The nanobody covered a surface of Halobacillus adenosylcobinamide kinase made up of a helical segment, a stretch of β-strand and the loops around them. All structures and binding outcomes reported here were computed from models of the complex, and none was measured.

Target sequence: MDFITGGAHNGKLAWALQHYEGEAAVIRQRNAFDKGAASLVIVDQVETMIGERNDAQKFFQKLMDWERDNDVRQLVFIGTDITSGIVPMEAKDRKWRDDVGFQYQQFMKDAEAVYRIWFGIPQQIK

Starting nanobody sequence: QVQLQESGGGLVQPGGSLRLSCAASGSVSGIDVAGWYRQPPGKQREWVATIDEDDMTFYADSVKGRFAISRDNAKNTVYLQMNDLKPEDTAVYYCNALINDWLSWGQGTQVTVSS

Predicted structure:
Amino acid sequence: MDFITGGAHNGKLAWALQHYEGEAAVIRQRNAFDKGAASLVIVDQVETMIGERNDAQKFFQKLMDWERDNDVRQLVFIGTDITSGIVPMEAKDRKWRDDVGFQYQQFMKDAEAVYRIWFGIPQQIK
Amino acid sequence: QVQLQESGGGLVQPGGSLRLSCAASGSVSGIDVAGWYRQPPGKQREWVATIDEDDMTFYADSVKGRFAISRDNAKNTVYLQMNDLKPEDTAVYYCNALINDWLSWGQGTQVTVSS
Repeated sequence: MDFITGGAHNGKLAWALQHYEGEAAVIRQRNAFDKGAASLVIVDQVETMIGERNDAQKFFQKLMDWERDNDVRQLVFIGTDITSGIVPMEAKDRKWRDDVGFQYQQFMKDAEAVYRIWFGIPQQIK
Repeated sequence: QVQLQESGGGLVQPGGSLRLSCAASGSVSGIDVAGWYRQPPGKQREWVATIDEDDMTFYADSVKGRFAISRDNAKNTVYLQMNDLKPEDTAVYYCNALINDWLSWGQGTQVTVSS
């Protein structure tokens, strides 16, 4: 599994679609996923999923298991870096920011490669 | 399902221009990210240009300043304006687009730059 991060509107998904080849499915907040057809799965906006879904961890693990079960499969997680900048005033937004930060640490540990995208320019950091 | 159809290829002299079109048809909810790729004779397919969901554009170094990607969301169509064409630009040009959370590819259109 690979992880891609960077600021909002930095071209993360566009770069991923350029960089990774194959029959691709992109997953966002709506999960119309057909695992049987895709060899490449890109999960975009994982920070939104973490904030909106109580099953996000199980969902991410299910996809990592899917990738592990077949060597031709590739999984990419894409998440906006929301952990830098001004600390949110509301407690729910602080918890969301912290939860995203903890999940991103786990992605960075588990990933084979980690990229940070800055206005379309990739930097490989793992 | 979504179908992508390229058009606008052909034979052109060096220094000439062509405009490629990539029209999406079927159950199109809108074009998210789209790109152009090319396969020169006897070579692997290579990336040319991308337009993202925010209309940011990215180009391969070999085409910067000569090619321009754009789109018309009302027509569900992506364009590649190719100017100052060179013999090295001879290839089959393919589009792709992310539509309904699926990346679809067109069938390709031949561009030949020859004197």

Residues were numbered sequentially along each chain, without an antibody numbering scheme. On the target, the helical part included L13, A14, L17 and Q18, the strand ran through A24 to V26, and the loops supplied H9, G11, R28, F119 and G120. All substitutions were in the binder. Each design was made from, and compared with, the best one so far, called the parent.

## Design 1: T50A

Binder T50, in CDR2, packed against A14 of the target helix. T50A was predicted to be a large loss for binding. The model could not place the variant with confidence. Alanine lacks both the hydroxyl and the methyl branch of threonine, and either may have supported the fit against the helix.

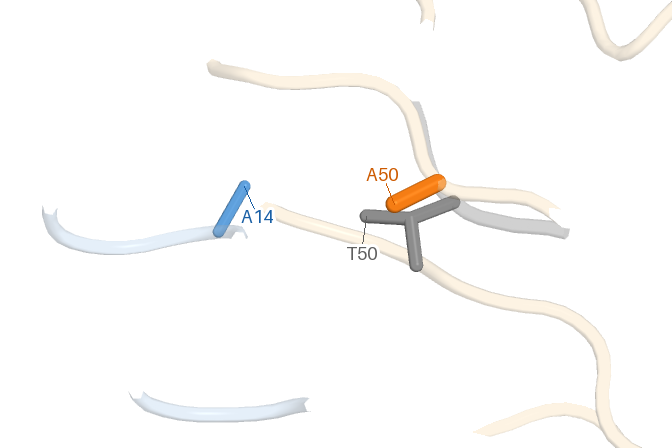
T50A beside target A14, with the old side chain in gray, the new one in orange and target residues in blue. These views use one predicted model apiece and draw its polar contacts as dashes; some don't hold up in repeat predictions, and the text doesn't count them.

## Design 2: W102R

W102, in CDR3, only grazed target A25 and D34. According to the model, W102R left binding essentially unaffected, and it was not kept. The arginine lay against target A25 and hydrogen-bonded to the backbone of D34 and K35. Such bonds compete with water, which may explain why they brought no net gain.

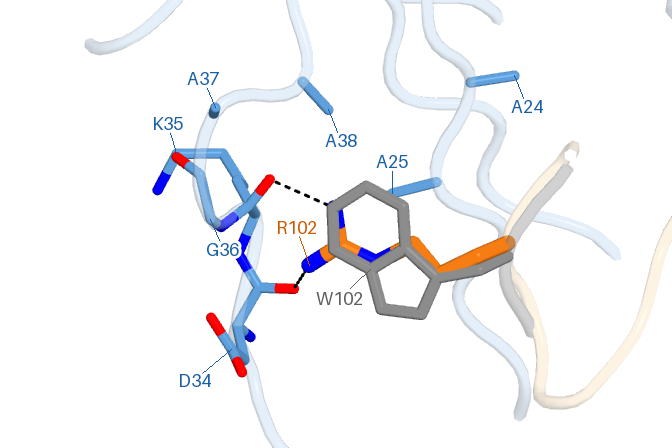
W102R near target A25, D34 and K35.

## Design 3: V33I + D54S + M56Q + D101N

V33, in CDR1, rested on target L13, A14 and L17, and D54, in CDR2, packed against and hydrogen-bonded to target H9. M56 brushed target H9 and F119, while D101 brushed V26 and R28. With these substitutions, binding was expected to stay about the same, and the parent stood.

I33 kept the helix contacts. S54 nearly lost touch with target H9, but Q56 bonded to that residue's backbone. N101 formed a main-chain hydrogen bond with target V26, and binder W102 reached target A38. Gains and losses may have cancelled.

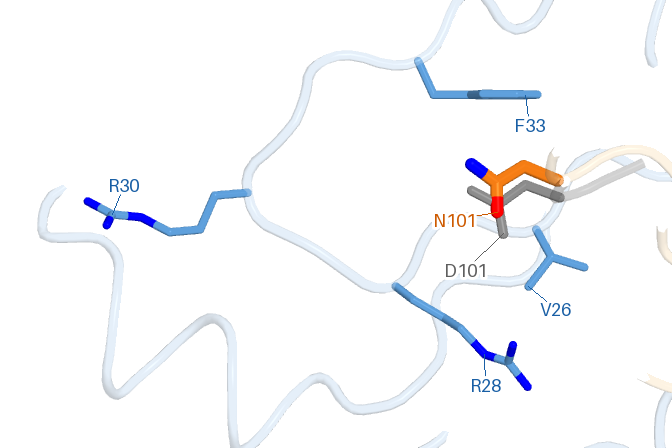
D101N near target V26 and R28.

## Design 4: L103T

L103, in CDR3, packed against target L17 and A24, between helix and strand. L103T was a predicted gain for binding and became the parent. T103 paired its main chain with that of target A24 and also bonded to the A24 backbone, presumably through its hydroxyl. Binder W102 gained a contact with target A38. Threonine is compact and suits extended backbones, so it probably helped CDR3 lie along the target strand.

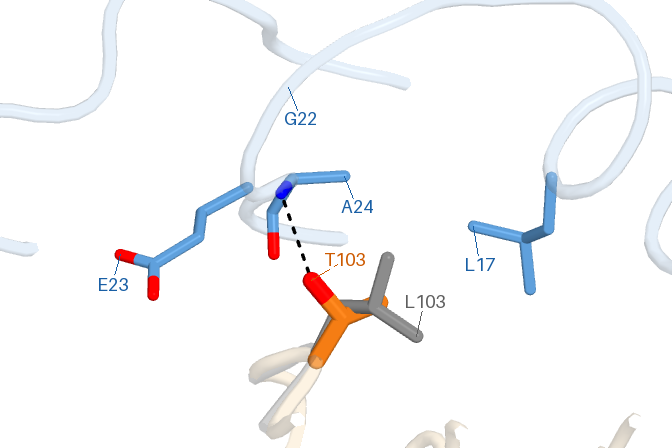
L103T beside target L17 and A24.

## Design 5: D54P + F58G + D101E + W102F

In CDR2, D54 bonded to target H9, and F58 covered target G11, A14 and G120. In CDR3, D101 hydrogen-bonded to the main chain of target V26 and to N31, while W102 lay on target A25 and A38. The model indicated that this set greatly decreased binding, and it yielded no reliable complex. Removing the F58 ring and constraining CDR2 with proline were plausible causes, but neither was tested alone.

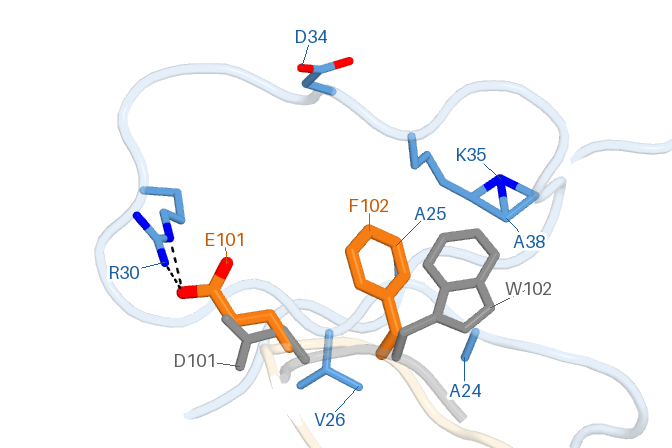
D101E + W102F near target A25, V26 and A38.

## Design 6: D101N

D101 paired with the main chain of target V26 and hydrogen-bonded to target N31. When D101N was introduced alone, predicted binding stayed about the same, so the parent was retained. The V26 pairing survived and the N31 bond did not, suggesting that the backbone mattered more here than the negative charge.

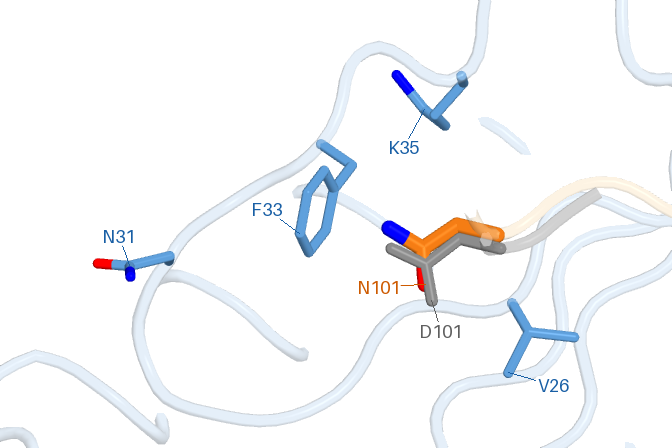
D101N near target V26 and N31.

## Design 7: D32N + F58H + L98F + T103I

D32, in CDR1, formed a salt bridge with target R28, and F58 covered target G11, A14 and G120. L98, in CDR3, packed against target L17 and V26, and T103 bonded to the backbone of target A24. The combination counted as a large loss for predicted binding. No dependable binding mode emerged. A charge and a hydroxyl had been removed and two hydrophobic contacts altered, so the cause could not be isolated.

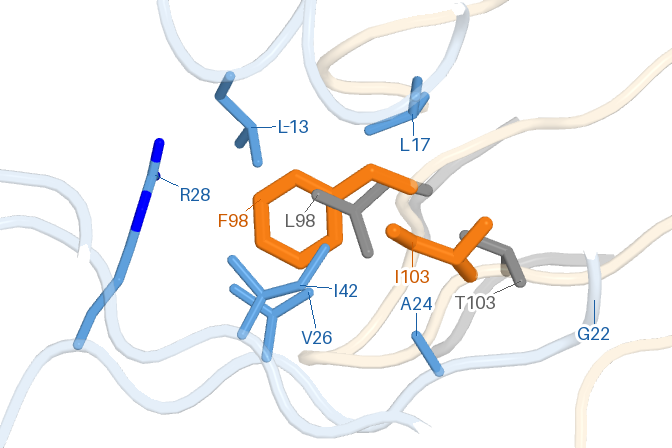
T103I + L98F near target L17, A24 and V26.

## Design 8: L98F + N100V + T103W

L98 sat on target L17 and V26, N100 had no persistent target contact, and T103 bonded to the backbone of target A24. According to the model, these CDR3 substitutions sharply decreased binding. The variant could not be positioned reliably. The added aromatic bulk may have crowded the space between the target's helix and strand.

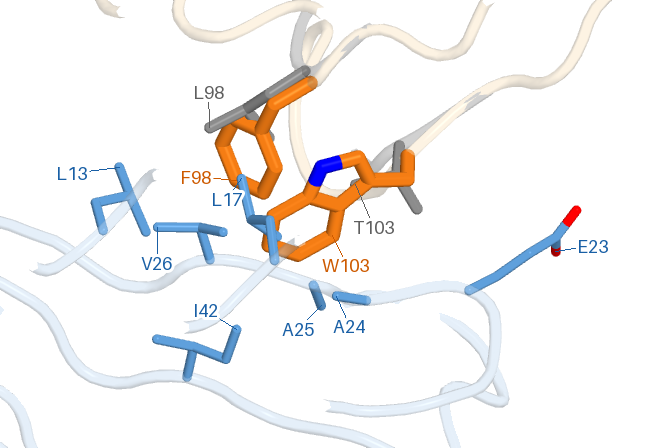
T103W + L98F near target L17, A24 and V26, with the variant overlaid on the parent's pose.

## Design 9: D32Y + T50S + D54H + D101N

D32 formed the salt bridge with target R28, T50 packed against target A14, D54 bonded to target H9, and D101 bonded to target V26 and N31. With this set introduced, binding was predicted to improve, and the design became the parent.

Y32 exchanged the salt bridge for packing against target L13 and R28. H54 preserved the H9 interactions, S50 only skimmed A14, and N101 kept the V26 pairing. Elsewhere, binder F58 reached target F119, and binder T103 reached target L17. D101N alone had been neutral, so the gain probably involved the other substitutions, perhaps through broader nonpolar contact. The tolerance of serine at position 50, where alanine had fared poorly, hinted at a role for the hydroxyl.

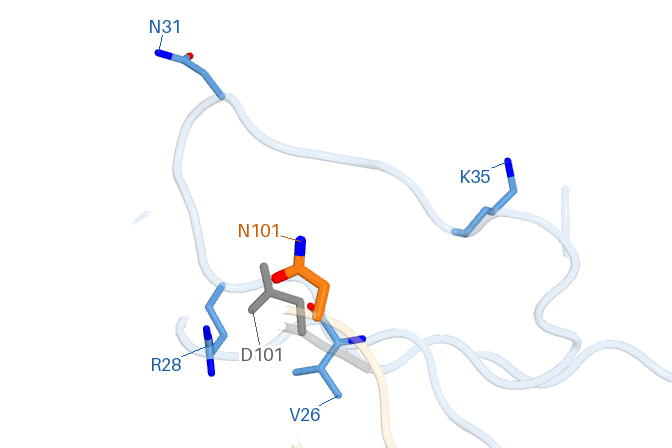
D101N near target V26, R28 and N31.

## Design 10: T103Y

T103 touched target L17 and hydrogen-bonded to the backbone of target A24. T103Y was a large loss for computed binding, and no trustworthy complex was obtained. Tyrosine carries its hydroxyl at the far end of a ring, so it probably could not reproduce threonine's short reach to A24 and may have pushed CDR3 off the strand.

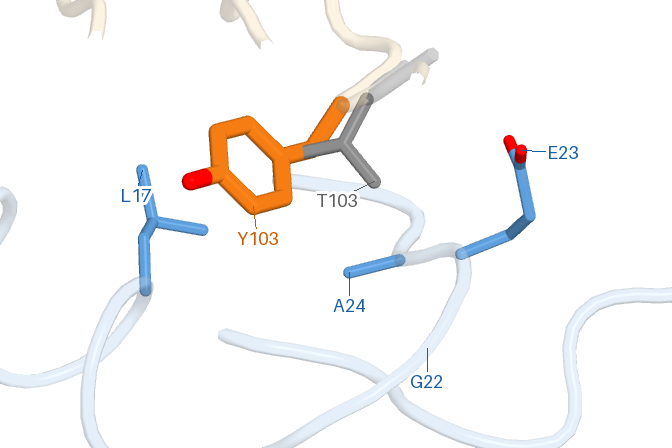
T103Y beside target L17 and A24.

## Design 11: V33I + F58Y + N101P + T103S

V33 lay on target L13, A14 and L17, and F58 on target G11, A14, F119 and G120. N101 and T103 paired with target V26 and A24, respectively, and T103 also touched L17. The model predicted a steep decrease in binding and left the binder's position uncertain. Proline has no backbone NH and fits strands poorly, so N101P may have broken the pairing, although the other substitutions could also have contributed.

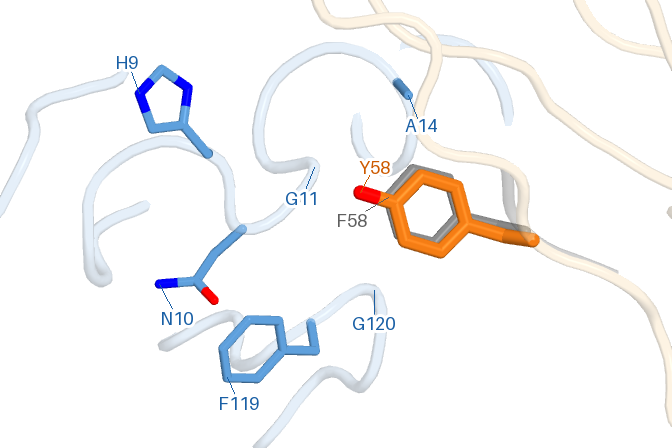
F58Y near target G11, A14, F119 and G120.

## Design 12: Y32F + E53D + N100Q + W102F

Y32 packed against target L13 and R28, and E53, in CDR2, sat near the like-charged target D44. N100 made a backbone hydrogen bond to target R28, and W102 lay on target A25, K35 and A38. With these substitutions, binding was expected to weaken, and they were dropped.

F32 retained only R28, F102 retained only A25, and Q100 merely grazed R28. D53 had no lasting target contact. Any relief of charge repulsion was apparently outweighed by the lost packing and hydrogen bonding.

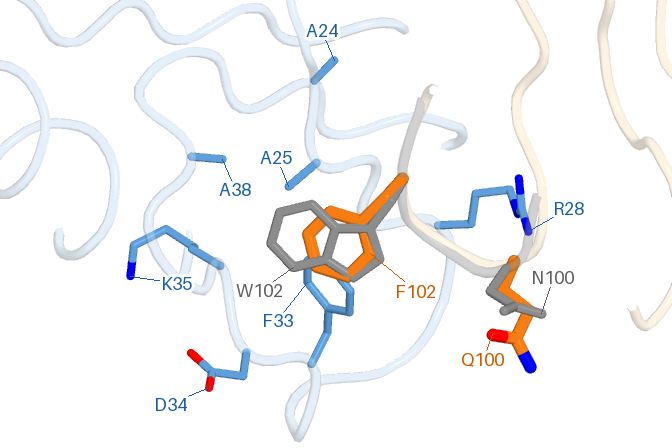
W102F + N100Q near target A25, R28, K35 and A38.

## Design 13: M56G + T57L + W102R

In CDR2, M56 brushed target H9 and T57 had no consistent target contact. W102 lay on target A25, K35 and A38. This set was a predicted gain for binding and became the parent.

Neither G56 nor L57 engaged the target steadily, R102 packed only against A25, and binder H54 lost its hydrogen bond to target H9. The contacts therefore did not explain the gain. W102R had been neutral in the starting nanobody, so an effect on CDR2 shape or a dependence on earlier substitutions was possible.

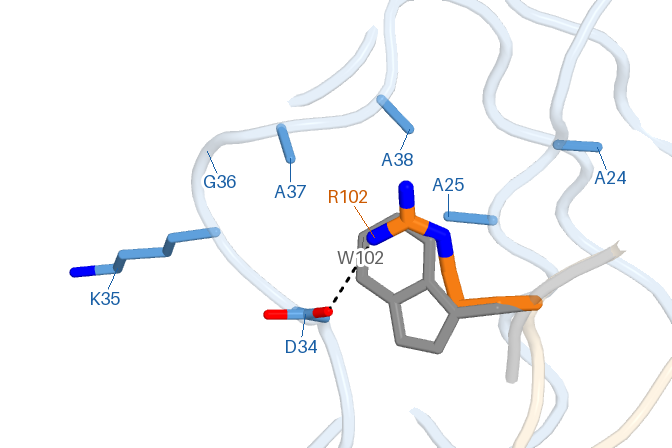
W102R near target A25, K35 and A38.

## Design 14: Y32F + D52S + F58Y + T103V

Y32 packed against target L13 and R28, D52 skimmed target G11 and A14, and F58 covered target G11, F119 and G120. T103 touched target L17 and bonded to the backbone of A24. According to the model, this combination greatly decreased binding.

F32 and Y58 kept their predecessors' contacts, and S52 still skimmed A14. V103 packed against L17 and A24 and kept the main-chain pairing, but lacked threonine's additional bond to A24. Binder N101 also lost a hydrogen bond to target R28. New contacts of binder Y37, E53 and H54 with target Q18, L13 and H9, respectively, did not compensate. The lost CDR3 bonds may have contributed, but did not clearly account for so large a drop.

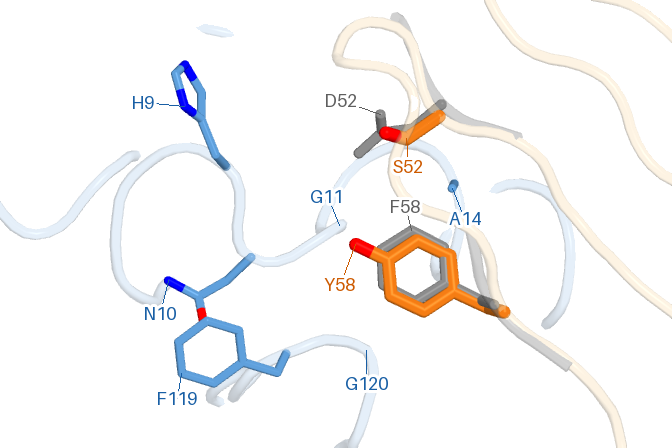
F58Y + D52S near target G11, A14, F119 and G120.

## Design 15: Y32E + R102W + T103L

Y32 lay on target L13 and R28, R102 on target A25, and T103 on target L17 while bonding to the A24 backbone. When these substitutions were introduced, predicted binding weakened.

E32 formed a salt bridge with R28 but gave up L13, and W102 packed against A25 and A38. L103 behaved like valine, keeping the main-chain pairing without the additional A24 bond, and binder N101 again lost its bond to target R28. The result was consistent with the advantage of threonine over leucine in design 4, although positions 32 and 102 may have shared in the loss.

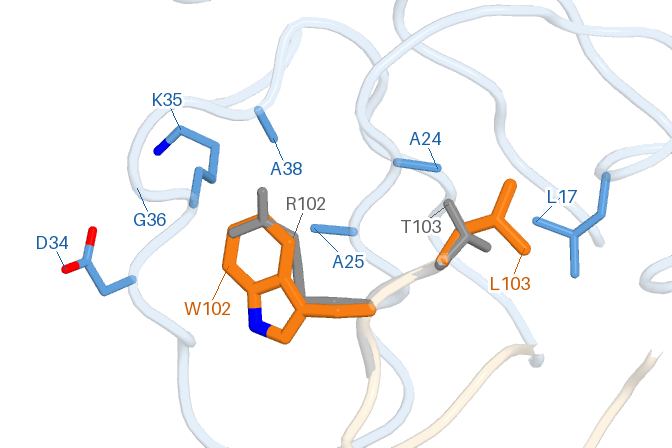
R102W + T103L near target L17, A24, A25 and A38.

## Design 16: S50N + D52G + F58S

In CDR2, S50 grazed target A14, D52 grazed target G11 and A14, and F58 covered target G11, F119 and G120. The set was a large loss for predicted binding, with no credible placement of the binder. Serine could not fill the space of the F58 ring, a plausible cause that was not separated from the other substitutions.

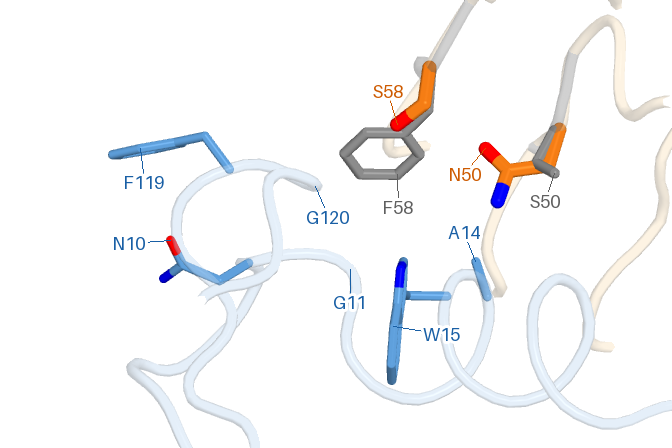
F58S + S50N near target G11, A14, F119 and G120, with the variant overlaid on the parent's pose.

## What the predictions favored

Design 13 was the best overall and carried D32Y + T50S + D54H + M56G + T57L + D101N + W102R + L103T. It was predicted to bind far better than the starting nanobody, with moderate confidence in the modelled interface.

Final nanobody sequence: QVQLQESGGGLVQPGGSLRLSCAASGSVSGIYVAGWYRQPPGKQREWVASIDEHDGLFYADSVKGRFAISRDNAKNTVYLQMNDLKPEDTAVYYCNALINNRTSWGQGTQVTVSS

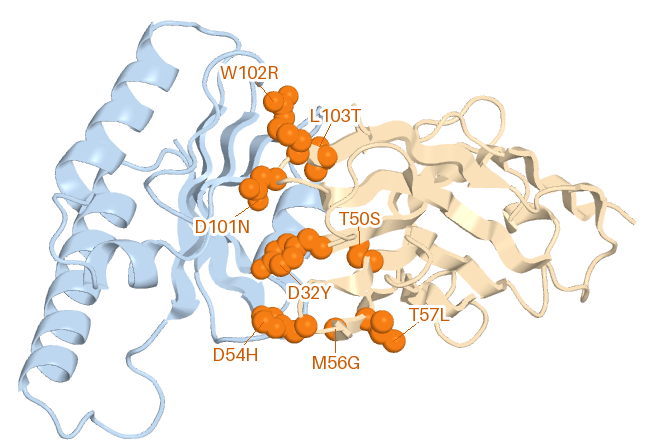
The final complex, with the target in pale blue, the binder in pale orange and side chains that differ from the start as orange spheres.

The predictions favored a CDR3 that paired with the target strand, binder position 101 against V26 and position 103 against A24. Threonine at 103 had the clearest support, probably because it combined small size with a hydroxyl close to the backbone. Position 101 accepted aspartate or asparagine, and position 102 accepted tryptophan or arginine over target A25.

Nonpolar side chains covered the target helix and its surroundings: binder V33 on L13, A14 and L17, binder L98 on L17 and V26, and framework W47 against Q18. Binder F58 lay over target G11, F119 and G120, where the glycines left room for a flat ring. Every design that replaced F58 or L98 fared far worse, although always alongside other substitutions. The best design also had tyrosine at 32 against target L13 and R28, histidine at 54 against target H9, and a small hydroxyl-bearing residue at 50. A salt bridge to R28 was not required.

The predictions argued most directly against alanine at 50 and tyrosine at 103. Less directly, they disfavored other bulky or purely nonpolar residues at 103, proline within the paired stretch of CDR3, an aromatic ring at 98 and small residues at 58.